Scientist: A glycine sits within a helix at this site, leaving a patch of backbone with no side chain to cover it. The target is a bacterial PIN domain nuclease, and the binder is a 67-residue minibinder.

Target sequence: MKLRHLLDTVIFVDHLNGIALATAWLGSVPDGQAAISAVTRAEVLVGTDEGDRPSVLSLLGKYPCLPVTVEVADRAAGMRQRHGWKLPGAFQAALAEEHGLRLVTRNTKDFSPEKHAFVLVPYKL

Starting binder: SEPIINLTPEEREAAKAELRRKFREARDAHLEGRISLEEFAEAVAPLIKKARRFGLLMWFPDAMPGQ

Predicted starting complex, target first:
């Protein structure tokens, strides 16, 4: 019912590359608890071959897609200034903050769960 | 590329249903605390290989029965 998770691009890339941990973790999330950003949707589609596109659109379509608004952009700019995150990651963090969600990612280089309580690391490879 | 087993439309639907059923069994075991996420992933890995061999696309949780 209530969203809890914002899924970073890497989780979908892992799943689409056949990494079983990603597929299992995604399958364990209750319906209605996860969203994606427009950033994640675009990044996944950029890497999608034409033949796979209908299936990838169907997969991404399971998730509400949160828009990148002016407010999100302003938050992301602040996060880049404070933390030095590249803009795609800063947009993910800004969306997670705005919607009160945990950012689900393996990118602990930028998003250390020890430093940032909003980070959820779902599995390690 | 690797060989794809060509399936009839009926065989394709049966293969999808079987893969979903096995995925759900492992998922239920995990959610009930009987297996870890790592053990769930171990059960999923052969399902992924089988799907690819049949030319089936990645499993989609939105099609799980009983949700």
């Amino acid at each position: 019912m209530k969203l809890r998770h914002l899924l970073d691009t890497v989780i979908f890339v892992d799943h689409l590359n056949g990494i079983a941990l990603a597929t299992a973790w995604l399958g364990s999330v209750p319906d209605g608890q996860a969203a994606i950003s427009a950033v994640t949707r675009a990044e996944v589609l950029v890497g999608t071959d034409e033949g796979d596109r209908p299936s990838v659109l169907s997969l991404l379509g399971k998730y509400p897609c949160l828009p990148v608004t002016v407010e999100v952009a302003d938050r992301a700019a602040g996060m880049r200034q404070r933390h030095g995150w590249k803009l795609p990651g800063a947009f993910q963090a800004a969306l997670a903050e705005e919607h009160g969600l945990r950012l689900v990612t393996r990118n602990t280089k930028d998003f250390s769960p020890e430093k940032h309580a909003f980070v959820l690391v779902p599995y390690k490879l | 590329s690797e060989p794809i087993i060509n399936l009839t439309p009926e065989e394709r639907e049966a293969a999808k249903a079987e893969l979903r059923r096995k995925f759900r069994e492992a998922r239920d075991a995990h959610l009930e605390g009987r297996i870890s996420l790592e053990e769930f992933a171990e059960a999923v890995a052969p399902l992924i290989k089988k799907a690819r061999r049949f030319g089936l696309l990645m499993w989609f949780p939105d099609a799980m029965p009983g949700q």

Where does the binder sit?

Colleague: Its first helix lies over that glycine, target Gly27, and nearby Thr23 and Ser28. Helix 2 covers target Ala20, Leu21 and Ala24, while helix 3 reaches target His15, Leu16 and Ser55. All structures and binding effects here are computed, not measured.

Scientist: The first step changes methionine 58 to proline and phenylalanine 60 to histidine, both in binder helix 3. What happens?

Colleague: Computed binding goes up, and this becomes the reference, the design that later substitutions build on. Met58 rests against target His15 and Leu16, whereas Pro58 meets Asp52. His60 reaches target Ser55 and Leu59, where Phe60 has no lasting partner. That added contact may help, but the substitutions cannot be judged separately.

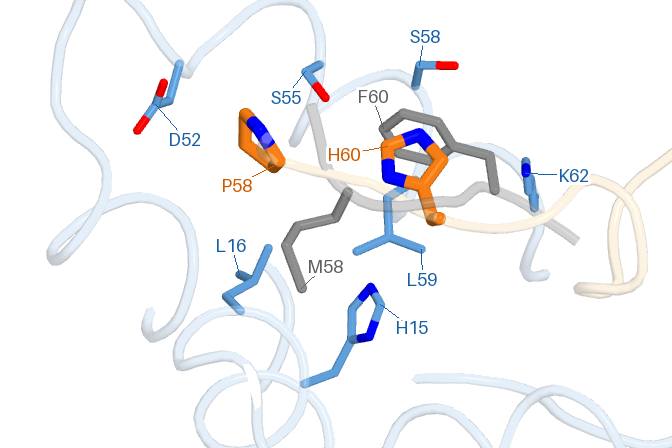
Methionine 58 to proline and phenylalanine 60 to histidine, with old side chains gray, new ones orange, and target residues including His15, Asp52 and Leu59 blue. These views use one predicted model apiece and draw its polar contacts as dashes; the text follows the consensus of the predictions, so the two can differ.

Scientist: What about phenylalanine 40 to glutamine in helix 2, with proline 65 to tyrosine in the tail loop?

Colleague: The pair is expected to reduce affinity greatly. Gln40 adds hydrogen bonds to target Ser28 and the Ala24 backbone, and Tyr65 reaches target Gly27 and Lys62. However, the binder shifts, and its Phe23 and Val44 leave target Thr23. The new bonds apparently do not repay the lost packing.

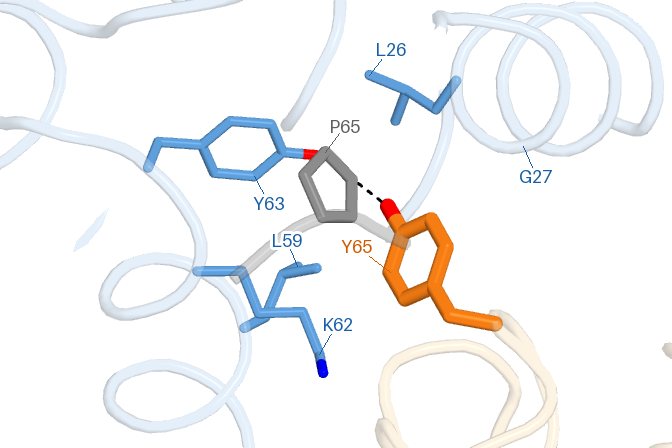
Proline 65 to tyrosine near target Gly27 and Lys62, with the old binder overlaid on the new pose.

Scientist: And phenylalanine 23 to tryptophan in helix 1, with tryptophan 59 to histidine in helix 3?

Colleague: That design is predicted to bind more weakly. Trp23 still covers target Thr23 and Gly27. Position 59 trades a backbone hydrogen bond to target His15 for packing against Leu16, Asp52, Ser55 and Val56. The pose moves, separating binder Pro58 from target Asp52 and binder His60 from target Leu59, which may explain the decline.

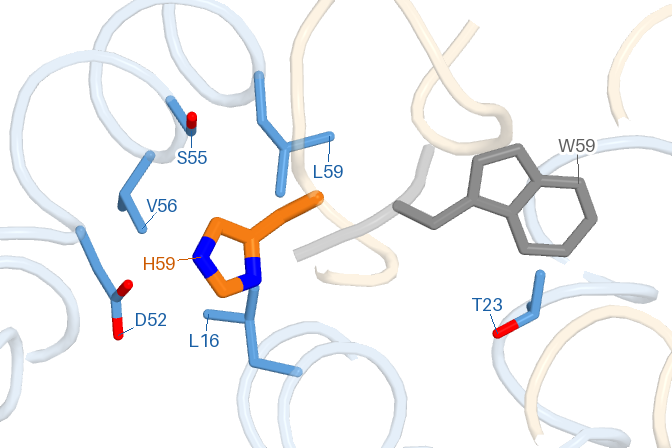
Tryptophan 59 to histidine beside target Leu16, Asp52, Ser55 and Val56.

Scientist: Suppose phenylalanine 23 goes to tyrosine, histidine 60 to glutamate and proline 65 to asparagine?

Colleague: The combination is predicted to be neutral. Tyr23 and Glu60 only graze the target residues their predecessors lean on, and Asn65 stays unengaged. New packing of binder His30 on target Ser28 and binder Phe40 on target Gly27 may compensate.

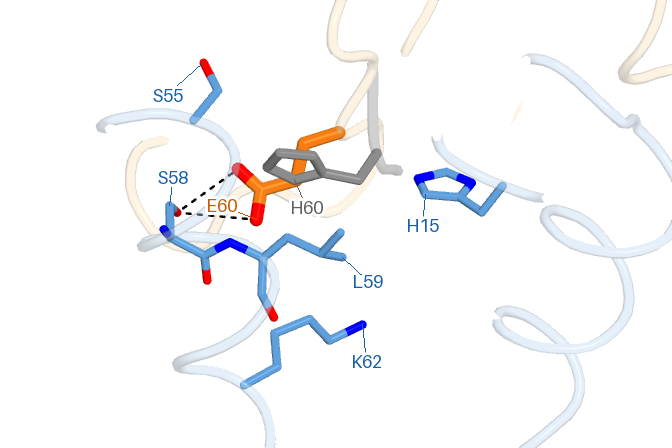
Histidine 60 to glutamate near target Ser55, Ser58 and Leu59.

Scientist: How about histidine 60 to phenylalanine, proline 61 to phenylalanine and proline 65 to methionine?

Colleague: This is expected to enhance affinity, and it becomes the reference. In a shifted pose, position 60 leaves target Ser55 and Leu59. Position 61 moves from target Thr23 onto His15, Leu16 and Gly18, and its backbone hydrogen-bonds to His15, plausibly using the amide hydrogen that proline lacks. Met65 spreads over target Thr23, Leu26, Gly27, Leu59 and Lys62, where the leucines suit a flexible, nonpolar side chain. The unchanged binder Asp62 also gains hydrogen bonds to target Ser58 and the Leu59 backbone. The credit belongs to the whole set.

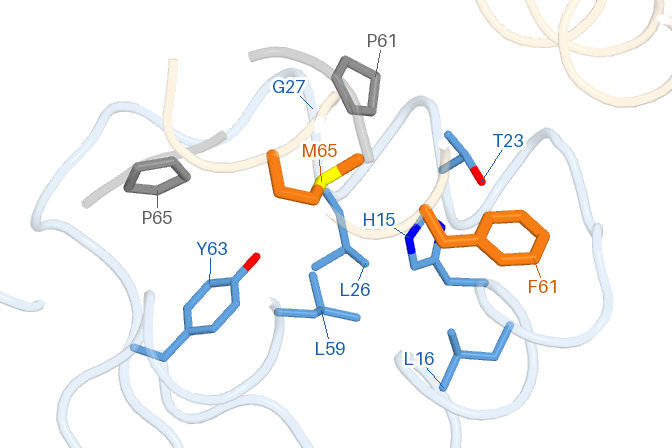
Proline 65 to methionine and proline 61 to phenylalanine near target His15, Leu16, Leu26 and Leu59, with the old binder overlaid on the new pose.

Scientist: What follows from arginine 27 to leucine in helix 1 and aspartate 62 to glutamate in helix 3?

Colleague: Computed binding holds about level. Binder position 27 moves from target Gly27 to Ser28. Like Asp62, Glu62 hydrogen-bonds to target Ser58 and forms a salt bridge with target Lys62, suggesting that either acid fits.

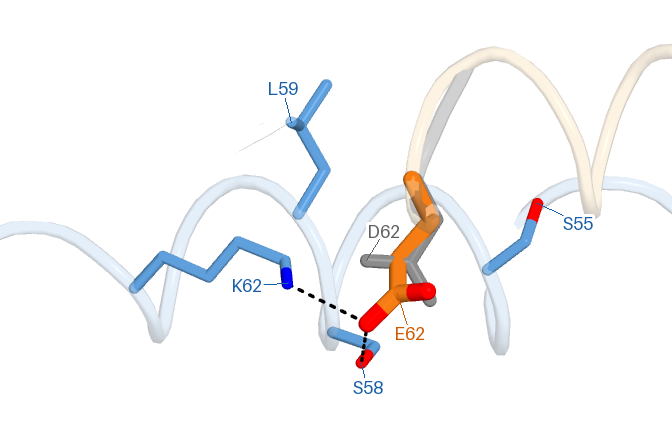
Aspartate 62 to glutamate beside target Ser58, Leu59 and Lys62.

Scientist: In helix 2, what about alanine 45 to arginine and isoleucine 48 to arginine?

Colleague: They are predicted to be strongly deleterious. Arg45 settles against target Ala20, while Arg48 leaves that alanine and hydrogen-bonds to target Thr23 and the His15 backbone. Meanwhile, binder Phe23 loses target Thr23, and binder Phe61 loses its bond to His15. The long, charged Arg48 may be competing for their partners.

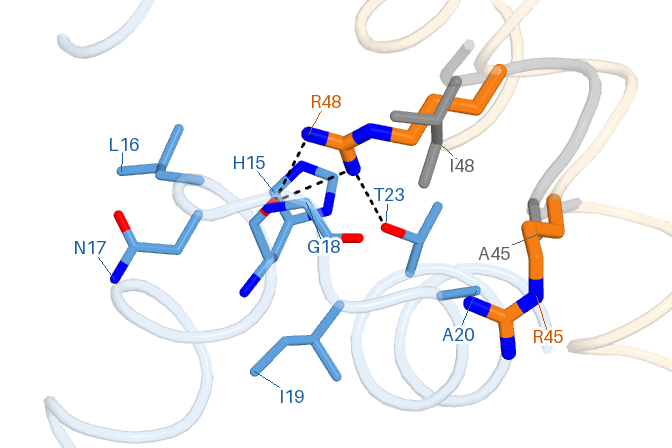
Isoleucine 48 to arginine and alanine 45 to arginine near target His15, Gly18, Ala20 and Thr23.

Scientist: And phenylalanine 23 to methionine with methionine 65 to phenylalanine?

Colleague: Computed binding goes down sharply. Phe65 keeps the methionine's partners and adds target His15, but Met23 has no hold on target Thr23. Binder Arg27 and Val44 lose their packing too, so the ring at 23 may help seat both helices.

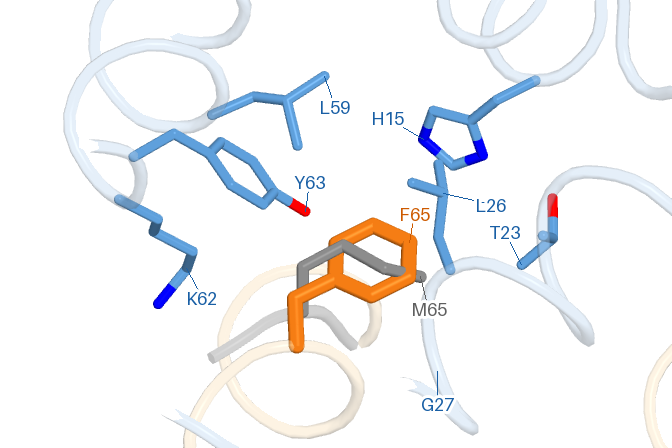
Methionine 65 to phenylalanine among target His15, Leu26, Gly27 and Leu59.

Scientist: What does leucine 31 to glycine in helix 1 do, alongside alanine 45 to glutamine?

Colleague: Predicted affinity is essentially unchanged. Gly31 gives up the leucine's contact with target Ser28, while Gln45 sits more fully against target Ala20. Either both contacts matter little or their effects cancel.

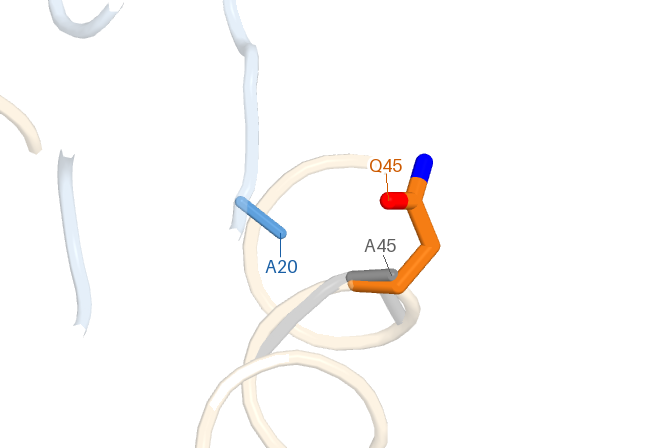
Alanine 45 to glutamine beside target Ala20.

Scientist: Take phenylalanine 23 to lysine and methionine 65 to lysine. How does that compare?

Colleague: It is far inferior by the score. Lys23 lets go of target Thr23. Lys65 forms a salt bridge with target Asp31 and bonds to the Val29 backbone, but abandons Leu26 and Leu59. A surface charge pair competes with water and may be poor compensation for nonpolar packing.

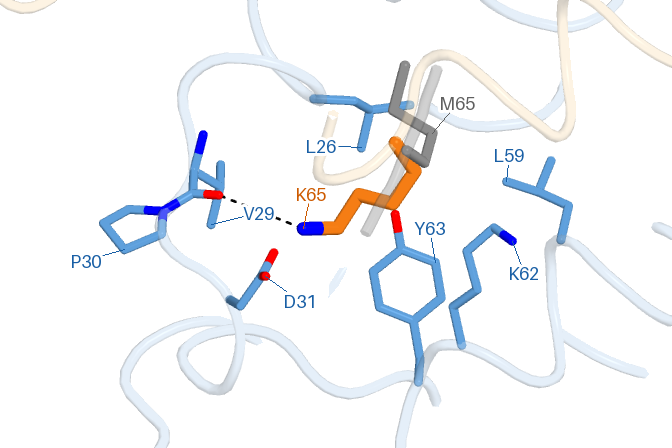
Methionine 65 to lysine near target Val29, Asp31, Lys62 and Tyr63.

Scientist: What of phenylalanine 23 to tyrosine, arginine 27 to glutamate and aspartate 62 to phenylalanine?

Colleague: Together they are expected to reduce affinity substantially. Tyr23 and Glu27 merely brush the target around Gly27. Phe62 lies against target Ser58 and Lys62 without the acid's hydrogen bonds or salt bridge. Since Tyr23 also appears in a neutral step, the other substitutions are likelier causes, though that step uses an earlier reference.

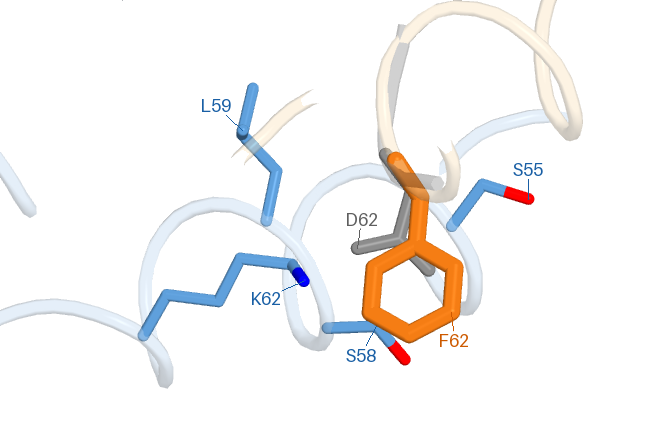
Aspartate 62 to phenylalanine beside target Ser58 and Lys62.

Scientist: And leucine 31 to tyrosine, phenylalanine 61 to isoleucine and aspartate 62 to methionine?

Colleague: This variant is predicted to bind much more weakly. Tyr31 adds a hydrogen bond to the target's Gly27 backbone, and Ile61 keeps target His15 and Leu16 but loses Gly18. Met62 forfeits the salt bridge to target Lys62 and the bond to Ser58, again hinting that the acid matters.

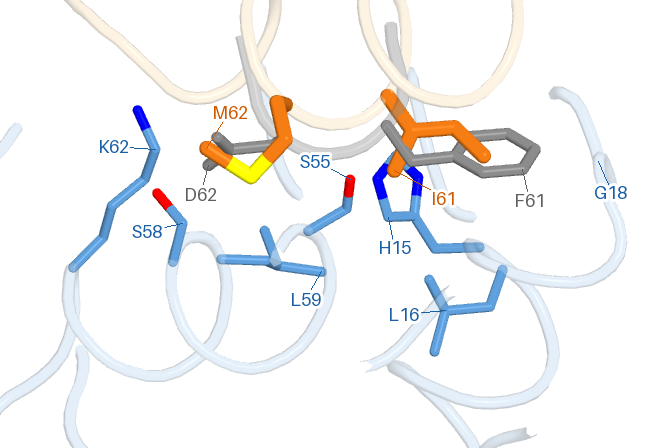
Aspartate 62 to methionine and phenylalanine 61 to isoleucine near target His15, Leu16, Ser58 and Lys62.

Scientist: Back in helix 2, how do phenylalanine 40 to tryptophan and alanine 41 to isoleucine fare?

Colleague: Computed binding falls steeply. Trp40 gains hydrogen bonds to target Ser28 and the Ala24 backbone, but Ile41 loses target Ala20, and binder Leu37 comes away from target Leu21, Ala24 and Trp25. The extra bulk probably props apart closely fitting helices.

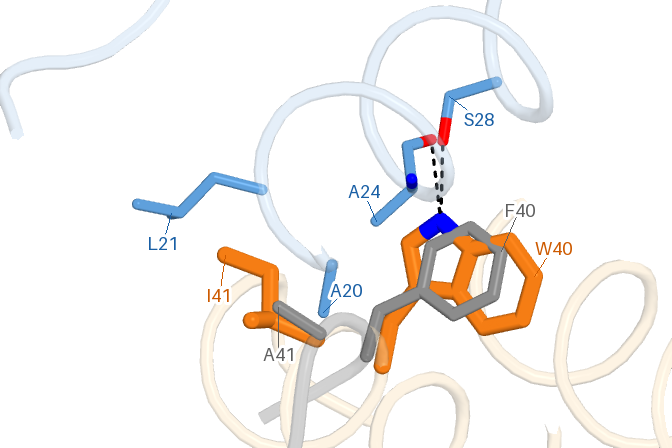
Alanine 41 to isoleucine and phenylalanine 40 to tryptophan beside target Ala20, Leu21, Ala24 and Ser28.

Scientist: What about phenylalanine 23 to isoleucine with alanine 45 to leucine?

Colleague: That step is predicted to be highly deleterious. Leu45 meets target Ala20, but Ile23 makes no lasting contact, and binder Arg27 and Val44 disengage. The same losses accompany Met23, suggesting that hydrophobicity alone cannot replace the ring.

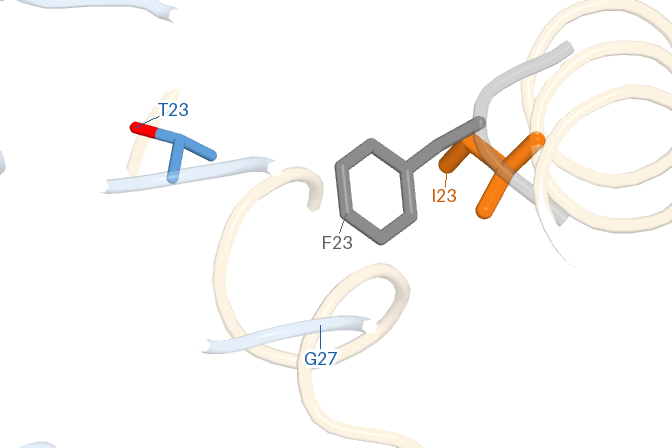
Phenylalanine 23 to isoleucine near target Thr23 and Gly27.

Scientist: And phenylalanine 23 to threonine with leucine 31 to histidine?

Colleague: A large drop in affinity is expected. Neither new side chain holds its predecessor's partner, target Thr23 or Ser28, and binder Val44 slips off target Ala20. Because glycine at binder position 31 is tolerated in another step, losing Phe23 is the likelier cause.

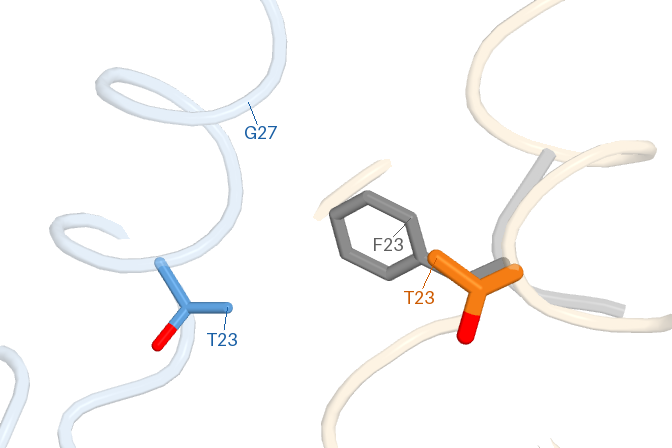
Binder phenylalanine 23 to threonine near target Thr23 and Gly27.

Scientist: Suppose arginine 27 goes to lysine, alanine 41 to proline and aspartate 62 to phenylalanine?

Colleague: By the score, that is greatly inferior. The binder cannot be placed reliably, so contacts offer no explanation. On general grounds, proline could distort helix 2, and phenylalanine removes the charge that pairs with target Lys62.

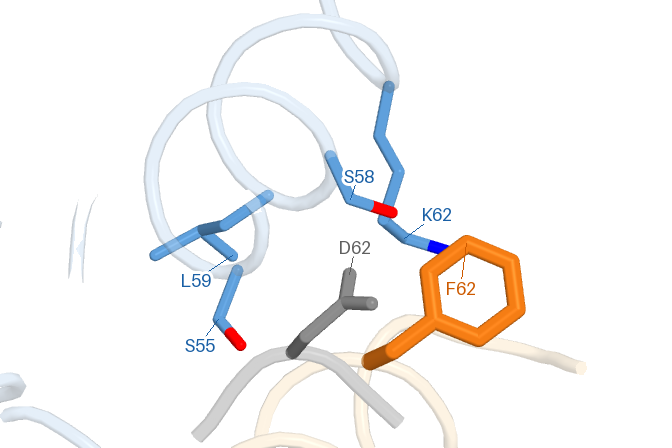
Aspartate 62 to phenylalanine, shown with target Ser55, Ser58, Leu59 and Lys62.

Scientist: How about phenylalanine 61 to tyrosine, methionine 65 to phenylalanine and, at the tail's tip, glutamine 67 to arginine?

Colleague: Computed binding goes down. Tyr61 adds a hydrogen bond to the target's Gly18 backbone, Phe65 adds target His15, and position 67 still only skims target Asp31. Binder Asp62 loses its backbone bond to target Lys62, but the contacts do not clearly explain the decline.

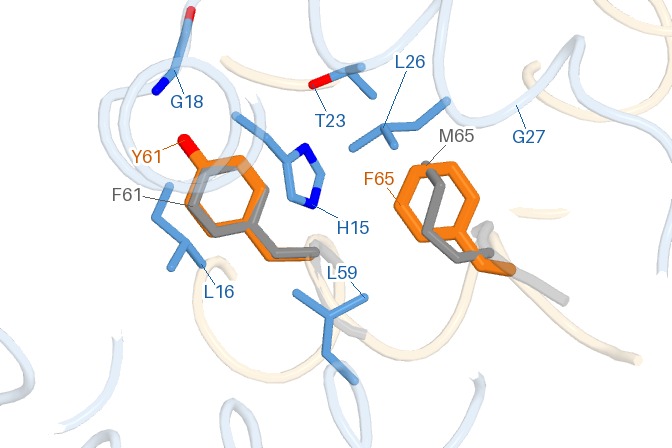
Methionine 65 to phenylalanine and phenylalanine 61 to tyrosine near target His15, Gly18, Leu26 and Leu59.

Scientist: What happens with phenylalanine 61 to leucine and methionine 65 to proline?

Colleague: The pair is predicted to be neutral. Leu61 loses target Gly18 but retains His15, Leu16 and the backbone hydrogen bond. Pro65 covers less than methionine, yet reaches target His15, Leu26 and Leu59. Smaller nonpolar residues seem adequate when these contacts survive.

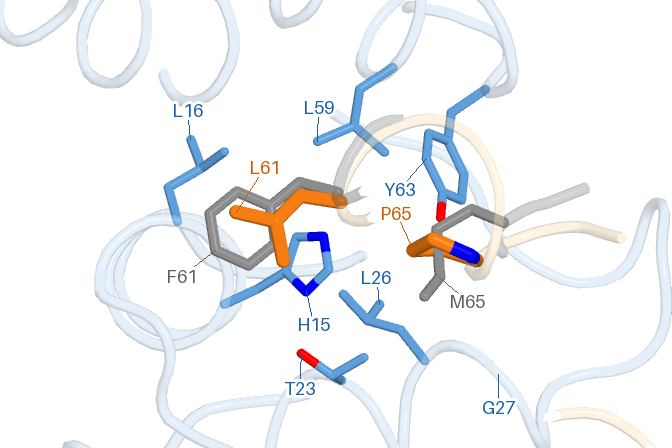
Methionine 65 to proline and phenylalanine 61 to leucine near target His15, Leu16, Leu26 and Leu59.

Scientist: And glutamate 38 to tyrosine with valine 44 to lysine, both in helix 2?

Colleague: Much weaker binding is predicted, and no dependable arrangement emerges. In the reference, Glu38 hardly reaches target Leu21, while Val44 nestles against target Ala20 and Thr23. A long, charged lysine probably fits that space poorly, though this remains an inference.

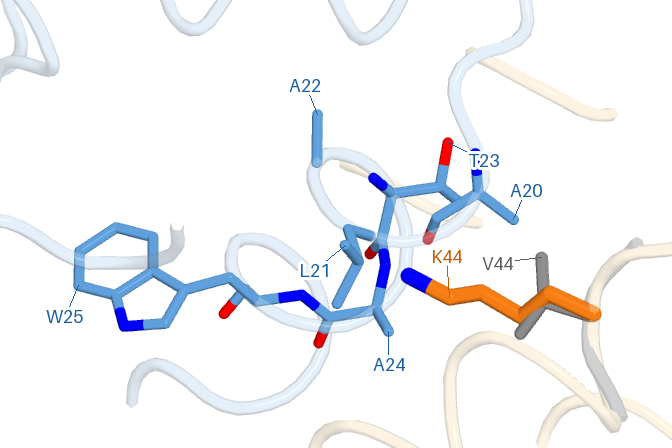
Valine 44 to lysine near target Ala20 and Thr23, with the variant overlaid on the reference pose.

Scientist: Which design comes out best overall?

Colleague: The reference from the fifth step, which is predicted to bind far more tightly than the start and has a confidently modelled interface. It carries methionine 58 to proline, proline 61 to phenylalanine and proline 65 to methionine, with position 60 back to phenylalanine.

Final binder: SEPIINLTPEEREAAKAELRRKFREARDAHLEGRISLEEFAEAVAPLIKKARRFGLLPWFFDAMMGQ

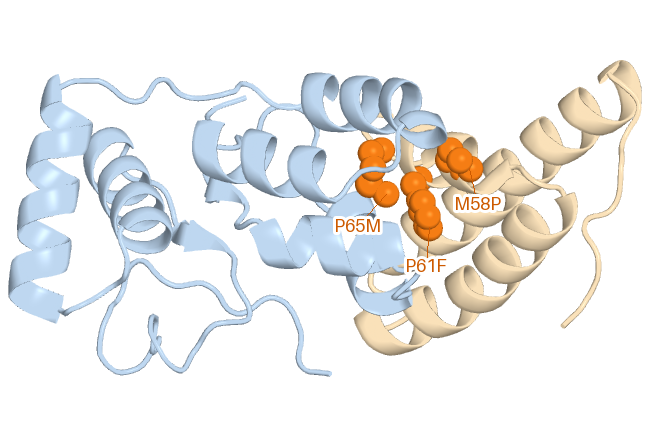
The final complex, with the target pale blue, the binder pale orange and side chains that differ from the start as orange spheres.

Scientist: So what does this target want from a binder?

Colleague: The predictions favor close nonpolar packing along the target helix from Ala20 to Ser28, supplied by binder Phe23, Leu37, Phe40, Ala41, Val44 and Ile48. They also favor phenylalanine or leucine at 61, with its backbone bonded to target His15, and aspartate or glutamate at 62, facing target Ser58 and Lys62. At 65, methionine or proline can cover target Leu26 and Leu59. Binder positions 31 and 45 seem more forgiving.

Every step combines substitutions, so these preferences are inferred. With that limit, the predictions argue against losing the ring at binder position 23 or the acid at 62, enlarging 40 and 41 together, putting positive charge at 44, 48 or 65, and gaining hydrogen bonds at the expense of snug packing.